Substitutions in an antibody Fv directed at an SCP2 domain-containing protein

The target is an SCP2 domain-containing protein from Rhodospirillales, possibly a single domain of it. Its site is largely helical, with adjoining loops, and mixes hydrophobic surface with acidic and basic side chains.

Target sequence: MAIEIRRLIVNEDELKQICTDYIASGDAQAPKGAVMSLKIEKDSPFKVSVHIQTSEGQQIPFQMDENQLVTALIGYCALKMIPVSRNAKKTVKKTDKGMIAFDMVLQSTI

Starting Fv: VH: EVQLVESGGDLVKPGGSLKLSCAASGFTIDVVFMSWVRQTPDKRLEWVATIARYSSTAYYPDSVKGRFTISRDNAKNTLYLQMSSLKSEDSAMYYCARNAFWDPRYYDYWGQGTLVTVSA VL: DIVMTQSPSSLTVTAGEKVTMSCTSSQSLYLSGYGDNFLTWYQQKPGQPPKVLIYWASTRFSGVPDRFTGSGSGTDFTLTISSVQAEDLAVYYCQNNPGYPTTFGGGTKLELK

Folding the sequences together gives this model.
């Protein structure tokens, strides 16, 4: 049984931009604005809180679960022309160095 | 709520020029690929132009390359199609279409269309 | 350019019947780097713009009823409606998009008796 693993590692500044783009797409159903701060709340279940600065100057908290983060990261892959298989199991993890890993695991079945 | 509203369709003579606009709301136009797709009187759909996210990089079929230019104004959240050297075969309903954020290979939102008629 | 051929050009059916329509491409739409087929189905009801129905040959877009099923691989693709309803009266288009240029099929018009 063959297993293919692809891992993307992003730093915090990259993840802020990735989340900002997802929010700007309208798919997040979040207040519009730029992500100014980001904190990893939990590893299990994976959860991130962000503060969004609106054009009116308000700072609004918004939480993103693993599914939303995966969607945002797939949007980044689309931007970077990185192939993403629909059948791959997708997870987000914190690394030992405090960075974010996006794992795509594809298991061959017969 | 994502909405796309086209405008600028008109009756023009062959060889003429026209600029179409598409006002976007509910998302920031720069963060997705954006496209124009036209529907000719015989109801065929034809891709016309795509502009890449965060870029002026654009793609066109041979039928319009050199005559049409896709662009956007991020301050106005508006997509444009500048058409020149218009021909009768360019007569169509022109749709503004958004490529999906997470997969730009399909269009998840379309506007109502704006009609372009090229006739002597 | 990849040529997309849809058949039949029109169908007339009774409500509740099963409908099958086909779309064939002049080149394979399977991209090995992605492990998938880049074929999209759109539905266009009278007086409306097209709406996405199915992408990647077989994945239903959000909110699409499960009576719509996309299938096929490579060059041969099928859209099936298991029990046609009045609101399904439309023209159905397939589109290839493994990259640019992208092209559409000629459409299949679905009508009720």
């Amino acid at each position: 049984m063959a297993i293919e693993i692809r891992r993307l590692i992003v730093n915090e500044d990259e993840l802020k931009q990735i989340c900002t783009d997802y929010i700007a797409s309208g798919d997040a159903q979040a207040p519009k604005g730029a992500v100014m701060s980001l904190k990893i709340e939990k590893d299990s279940p994976f959860k991130v809180s962000v503060h969004i600065q609106t054009s009116e100057g308000q700072q609004i908290p918004f939480q993103m679960d693993e599914n939303q983060l995966v969607t945002a990261l797939i949007g980044y892959c689309a931007l970077k022309m990185i192939p993403v298989s629909r059948n791959a199991k997708k997870t987000v993890k914190k690394t030992d160095k405090g960075m974010i890993a996006f794992d795509m695991v594809l298991q061959s079945t017969i | 709520e994502v909405q796309l509203v086209e405008s600028g369709g008109d009756l023009v003579k062959p060889g003429g020029s026209l600029k179409l606009s598409c006002a976007a709301s509910g998302f920031t136009i720069d963060v997705v690929f954006m496209s124009w797709v036209r529907q000719t009187p015989d109801k065929r759909l034809e891709w016309v132009a795509t502009i890449a996210r965060y870029s002026s990089t654009a793609y066109y079929p041979d039928s319009v390359k050199g005559r049409f230019t896709i662009s956007r104004d991020n301050a106005k959240n508006t997509l444009y199609l500048q058409m020149s050297s218009l021909k009768s075969e360019d007569s169509a309903m022109y749709y503004c279409a958004r490529n999906a954020f997470w997969d730009p290979r399909y269009y998840d939102y379309w506007g109502q269309g704006t009609l372009v008629t090229v006739s002597a | 350019d990849i040529v997309m051929t849809q058949s039949p050009s029109s169908l007339t059916v009774t409500a509740g019947e099963k409908v099958t329509m086909s779309c064939t491409s002049s080149q394979s739409l399977y991209l090995s780097g992605y492990g998938d087929n880049f074929l999209t189905w759109y539905q266009q009801k009278p007086g409306q713009p097209p709406k996405v129905l199915i992408y990647w040959a077989s994945t239903r877009f959000s909110g699409v009823p499960d009576r719509f099923t996309g299938s096929g691989s490579g060059t041969d693709f099928t859209l099936t409606i298991s029990s046609v309803q009045a609101e399904d009266l439309a023209v159905y288009y397939c589109q290839n998009n493994p990259g640019y240029p992208t092209t559409f099929g000629g459409g299949t018009k679905l009508e009720l008796k």

Residues are numbered sequentially along each chain, not by an antibody convention. None of these designs has been made or assayed, so all structures and outcomes are computed.

In the starting model, the heavy chain covers target Asp21, Asp27 and nearby helical surface, while the light chain meets the target loop bearing Pro83 and Arg86. Each round modifies the best design so far, the incumbent, and is compared with it.

Round 1. Heavy V31N/R53I replaces Val31, which rests against target Ala24 and Ser25, and Arg53, which forms a salt bridge with target Asp21, hydrogen-bonds to the Gly75 backbone and contacts Leu79. Under this variant, interaction with the target is predicted to be strongly disfavoured. No reliable binding geometry emerges. Isoleucine cannot supply arginine's polar bonds, and asparagine is more polar than valine, so either substitution could contribute.

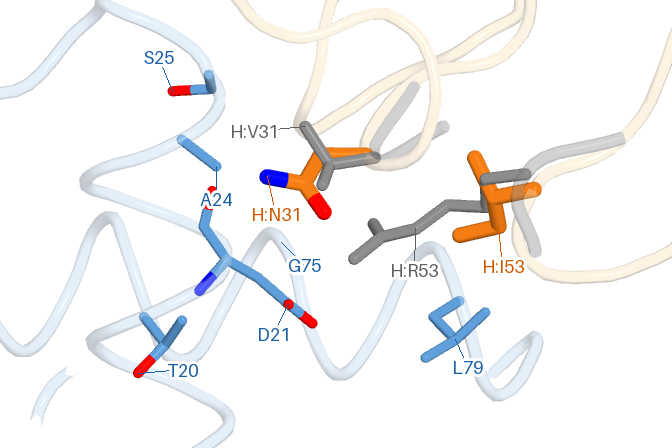
Heavy V31N/R53I overlaid on the earlier pose, with old side chains in gray, new ones in orange, and target residues including Asp21, Ala24, Ser25 and Leu79 in blue. Throughout, dashed lines are the polar contacts of just the one model drawn; the text follows the consensus of the predictions, so the two can differ.

Round 2. Heavy R53M/R98H changes the same Arg53 together with Arg98, which pairs with target Asp27 and hydrogen-bonds to the Ser25 backbone. In the computed evaluation, the pair hurts binding. The Fv cannot be placed with confidence. Methionine is neutral and histidine mostly so, making the loss of two salt bridges a plausible cause.

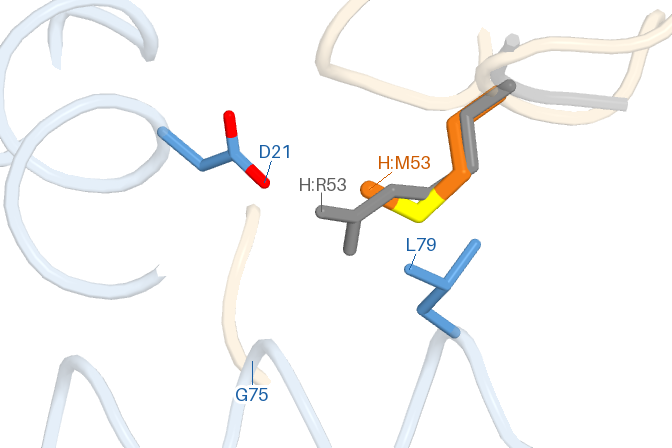
Heavy R53M beside target Asp21, Gly75 and Leu79.

Round 3. Heavy R53S/R98N puts small polar residues in place of the arginines that engage target Asp21 and Asp27. In the modelled complex, the variant binds far less favourably than the incumbent. Its contacts are uncertain. Serine and asparagine can form hydrogen bonds, but probably lack the reach and charge these aspartates call for.

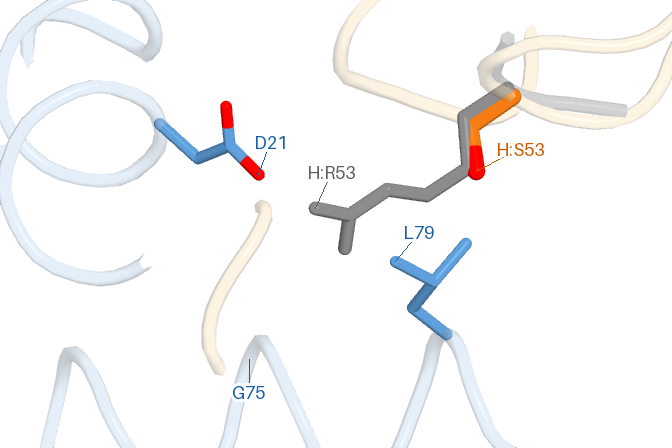
Heavy R53S overlaid on the earlier pose, with target Asp21, Gly75 and Leu79.

Round 4. Light S58D/T59I alters two CDR-L2 residues that each hydrogen-bond to target Arg86. Predicted affinity rises, and the variant becomes the incumbent. Light Asp58 now forms a salt bridge with Arg86, and light Ile59 lies against that arginine. Light Trp56 gains a backbone hydrogen bond to it, while light Asp36 loses its packing but keeps its salt bridge. Charge pairing combined with nonpolar contact seems to suit Arg86 better than two hydroxyls, though the substitutions cannot be credited separately.

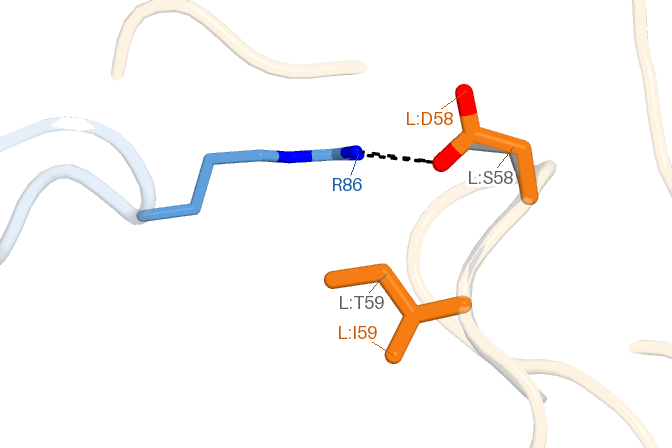
Light S58D/T59I around target Arg86.

Round 5. Heavy Y54K/F101S removes two rings. Tyr54 hydrogen-bonds to target Asp21 and contacts both it and Leu79, while Phe101 sits against target Asp21, Tyr22, Ser25 and Gly75. The predicted binding outlook is strongly negative. The model settles on no dependable arrangement. Lysine could in principle pair with Asp21, but any such benefit appears too small to offset the lost aromatic surface.

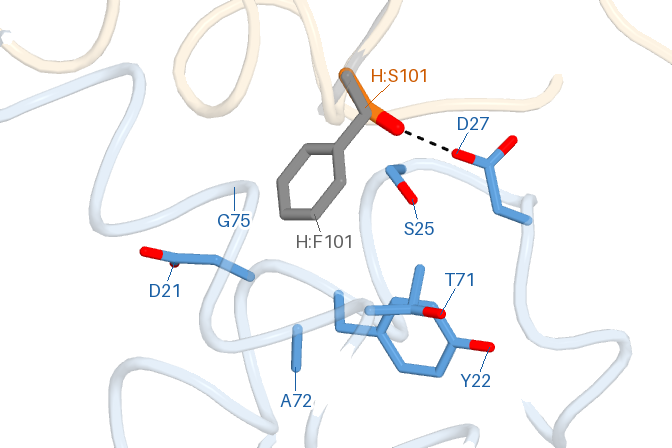
Heavy F101S among target residues including Asp21, Tyr22, Ser25 and Gly75.

Round 6. Heavy V31Y/light I59W enlarges the valine next to target Ala24 and Ser25 and the isoleucine next to target Arg86. Interaction is expected to be heavily disfavoured under this variant. No trustworthy complex is obtained. One or both rings may be too bulky for positions that accommodate smaller, branched side chains.

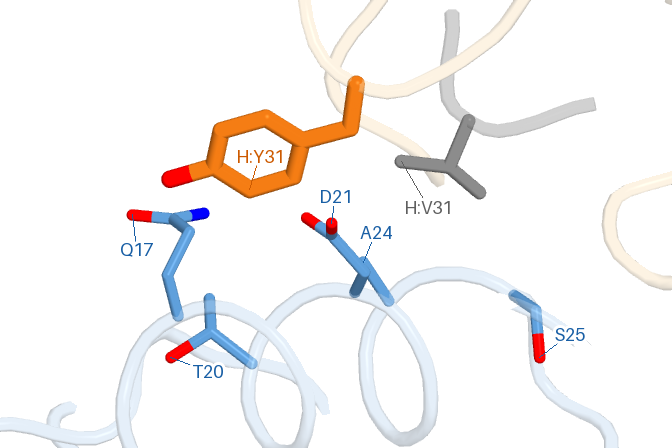
Heavy V31Y near target Gln17, Thr20, Asp21, Ala24 and Ser25.

Round 7. Heavy R53Y changes only the arginine that contacts target Asp21, Gly75 and Leu79. Evaluated computationally, it hurts binding severely. The new contacts cannot be assigned, but the loss belongs to this position alone. Tyrosine offers both packing surface and a hydroxyl, which suggests that arginine's charge or flexible shape is what matters.

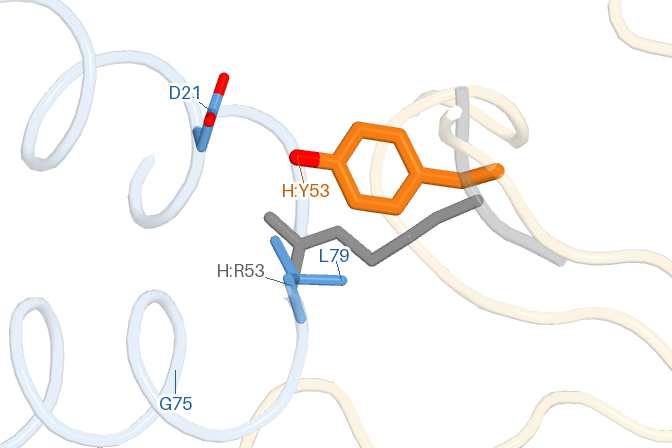
Heavy R53Y with target Asp21, Gly75 and Leu79.

Round 8. Light G33A adds a methyl group to a CDR-L1 glycine that only grazes target Pro83. In the model, the variant binds more favourably than the incumbent and replaces it. Light Ala33 now rests on the proline. The methyl probably fills a small nonpolar gap, and may also restrain the loop.

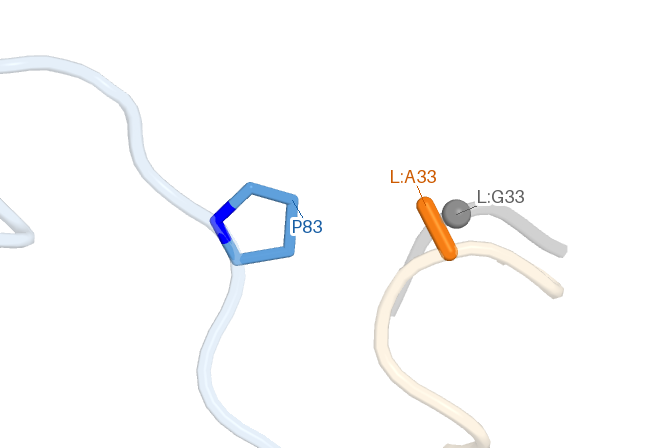
Light G33A next to target Pro83.

Round 9. Heavy G26N/light G35L replaces two glycines. The first brushes target Ser25, Gly26 and Lys32, and the second has no consistent target contact. Computed affinity rises, and both substitutions are carried forward. Light Leu35 reaches target Leu106 on a strand, whereas heavy Asn26 stays marginal, near target Gly26 and Lys32. The hydrophobic contact between the leucines is the likelier cause, although this round does not isolate it.

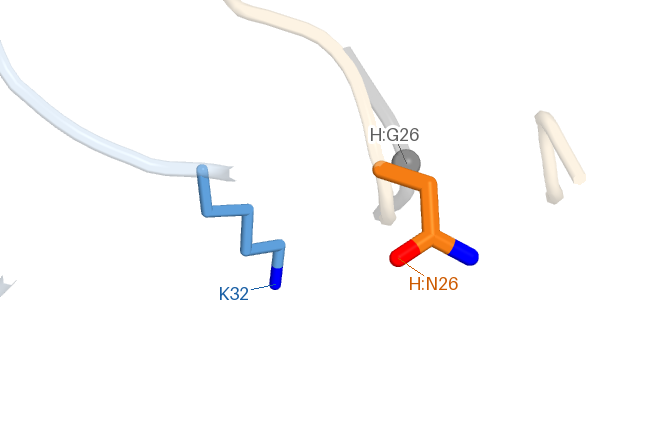
Heavy G26N near target Lys32.

Round 10. Heavy Y106F removes the hydroxyl from a CDR-H3 residue with no stable contact to the target. The predicted outlook is positive, and the variant becomes the incumbent. Heavy Phe106 makes no stable contact either, so the interface contacts do not explain the gain.

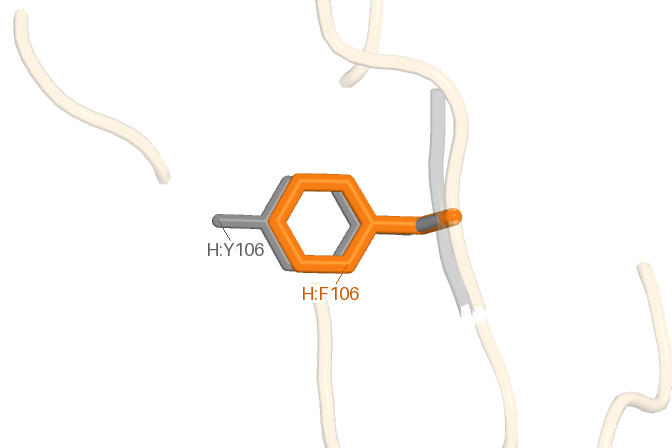
Heavy Y106F, with no target residue close enough to draw.

Round 11. Heavy N26G/light P98A restores glycine where asparagine skims target Gly26 and Lys32, and replaces a CDR-L3 proline that has no persistent target contact. Interaction is predicted to be essentially unaffected, and the incumbent stays. Heavy Gly26 lightly meets target Ser25 and Gly26, and light Ala98 gains no partner. Both positions seem tolerant of these exchanges, probably because they contribute little contact.

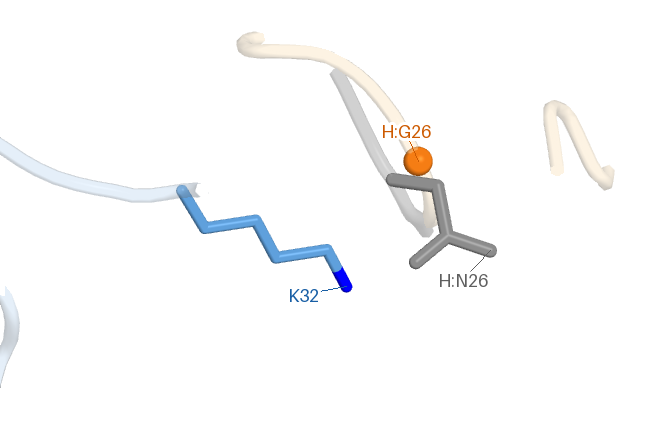
Heavy N26G near target Lys32.

Round 12. Heavy R53N/W102Y shortens the arginine bonded to target Asp21 and Gly75 and shrinks the ring lying on target Ile74. By calculation, the pair hurts binding. Heavy Asn53 retains only the contact with target Leu79, and heavy Tyr102 makes just glancing contact with target Asp27, Ile74, Gly75 and Ala78. Packing is also lost between heavy Tyr54 and target Leu79, and between light Leu35 and target Leu106. Missing polar bonds and a looser hydrophobic fit may both contribute.

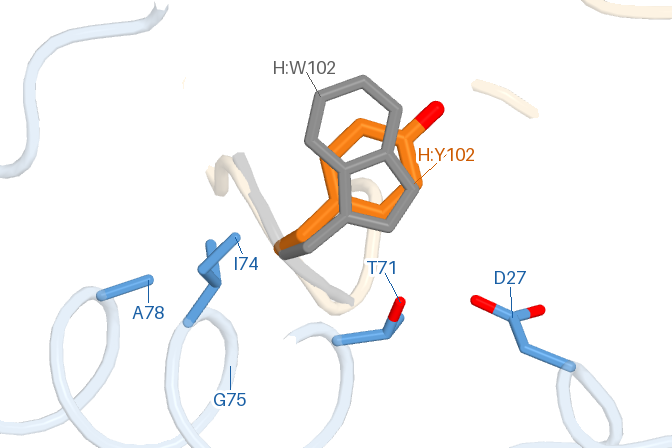
Heavy W102Y with target Asp27, Thr71, Ile74, Gly75 and Ala78.

Round 13. Heavy N26G/T28N changes the peripheral Asn26 along with Thr28, which lies against target Ala24 and shares a backbone-to-backbone hydrogen bond with it. The modelled variant binds about as favourably as the incumbent, which is retained. Heavy Asn28 keeps both interactions, plausibly because a main-chain bond depends little on the side chain, and heavy Gly26 remains marginal. A second neutral result with this glycine restored points toward light Leu35 as the source of the gain in round 9.

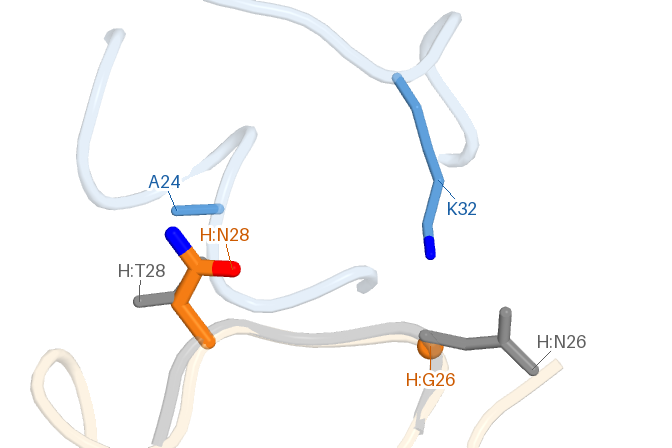
Heavy N26G/T28N beside target Ala24 and Lys32.

Round 14. Heavy R98T replaces only the arginine that engages target Asp27 and the Ser25 backbone. Predicted affinity falls relative to the incumbent. Heavy Thr98 holds no lasting contact, and packing disappears between heavy Thr28 and target Ala24 and between light Leu35 and target Leu106. Threonine is short and uncharged, and the wider losses suggest that the arginine also helps seat the Fv.

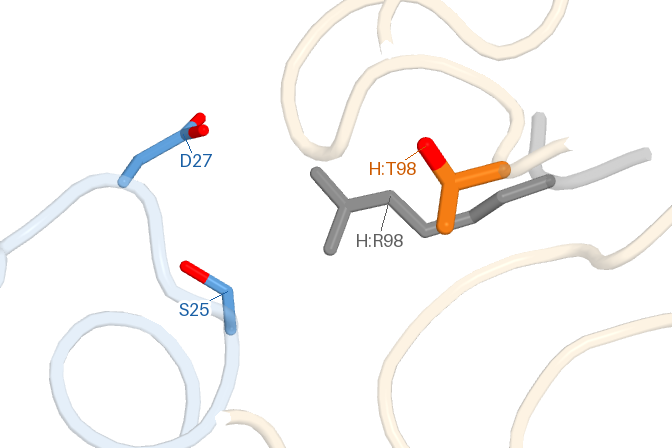
Heavy R98T with target Ser25 and Asp27.

The best design is the incumbent from round 10, carrying heavy G26N/Y106F and light G33A/G35L/S58D/T59I. It is predicted to bind far better than the starting Fv, and its interface is modelled with confidence.

Final Fv: VH: EVQLVESGGDLVKPGGSLKLSCAASNFTIDVVFMSWVRQTPDKRLEWVATIARYSSTAYYPDSVKGRFTISRDNAKNTLYLQMSSLKSEDSAMYYCARNAFWDPRFYDYWGQGTLVTVSA VL: DIVMTQSPSSLTVTAGEKVTMSCTSSQSLYLSAYLDNFLTWYQQKPGQPPKVLIYWADIRFSGVPDRFTGSGSGTDFTLTISSVQAEDLAVYYCQNNPGYPTTFGGGTKLELK

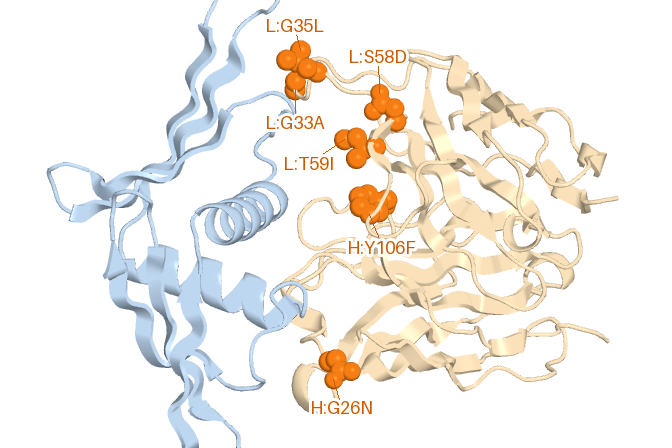
The final complex, with the target in pale blue, the Fv in pale orange and side chains that differ from the start as orange spheres.

On the heavy chain, the predictions favour long, positive side chains facing the target's aspartates: Arg53 for Asp21 and Arg98 for Asp27. Every variant lacking either arginine fares worse. They also favour keeping heavy Tyr54, Phe101 and Trp102 against the helical surface and a compact Val31, although that evidence comes from paired substitutions. Heavy positions 26 and 28 appear more permissive, and phenylalanine is preferred to tyrosine at heavy 106 for no evident reason.

On the light chain, the predictions favour surrounding target Arg86 with acidic Asp36 and Asp58 and the nonpolar surfaces of Trp56 and Ile59. They also favour aliphatic side chains in CDR-L1, with Ala33 joining Tyr34 on target Pro83 and Leu35 reaching target Leu106. They weigh against neutralizing either heavy-chain arginine, trimming the contacting aromatic rings, or placing bulky aromatics at heavy 31 and light 59 together.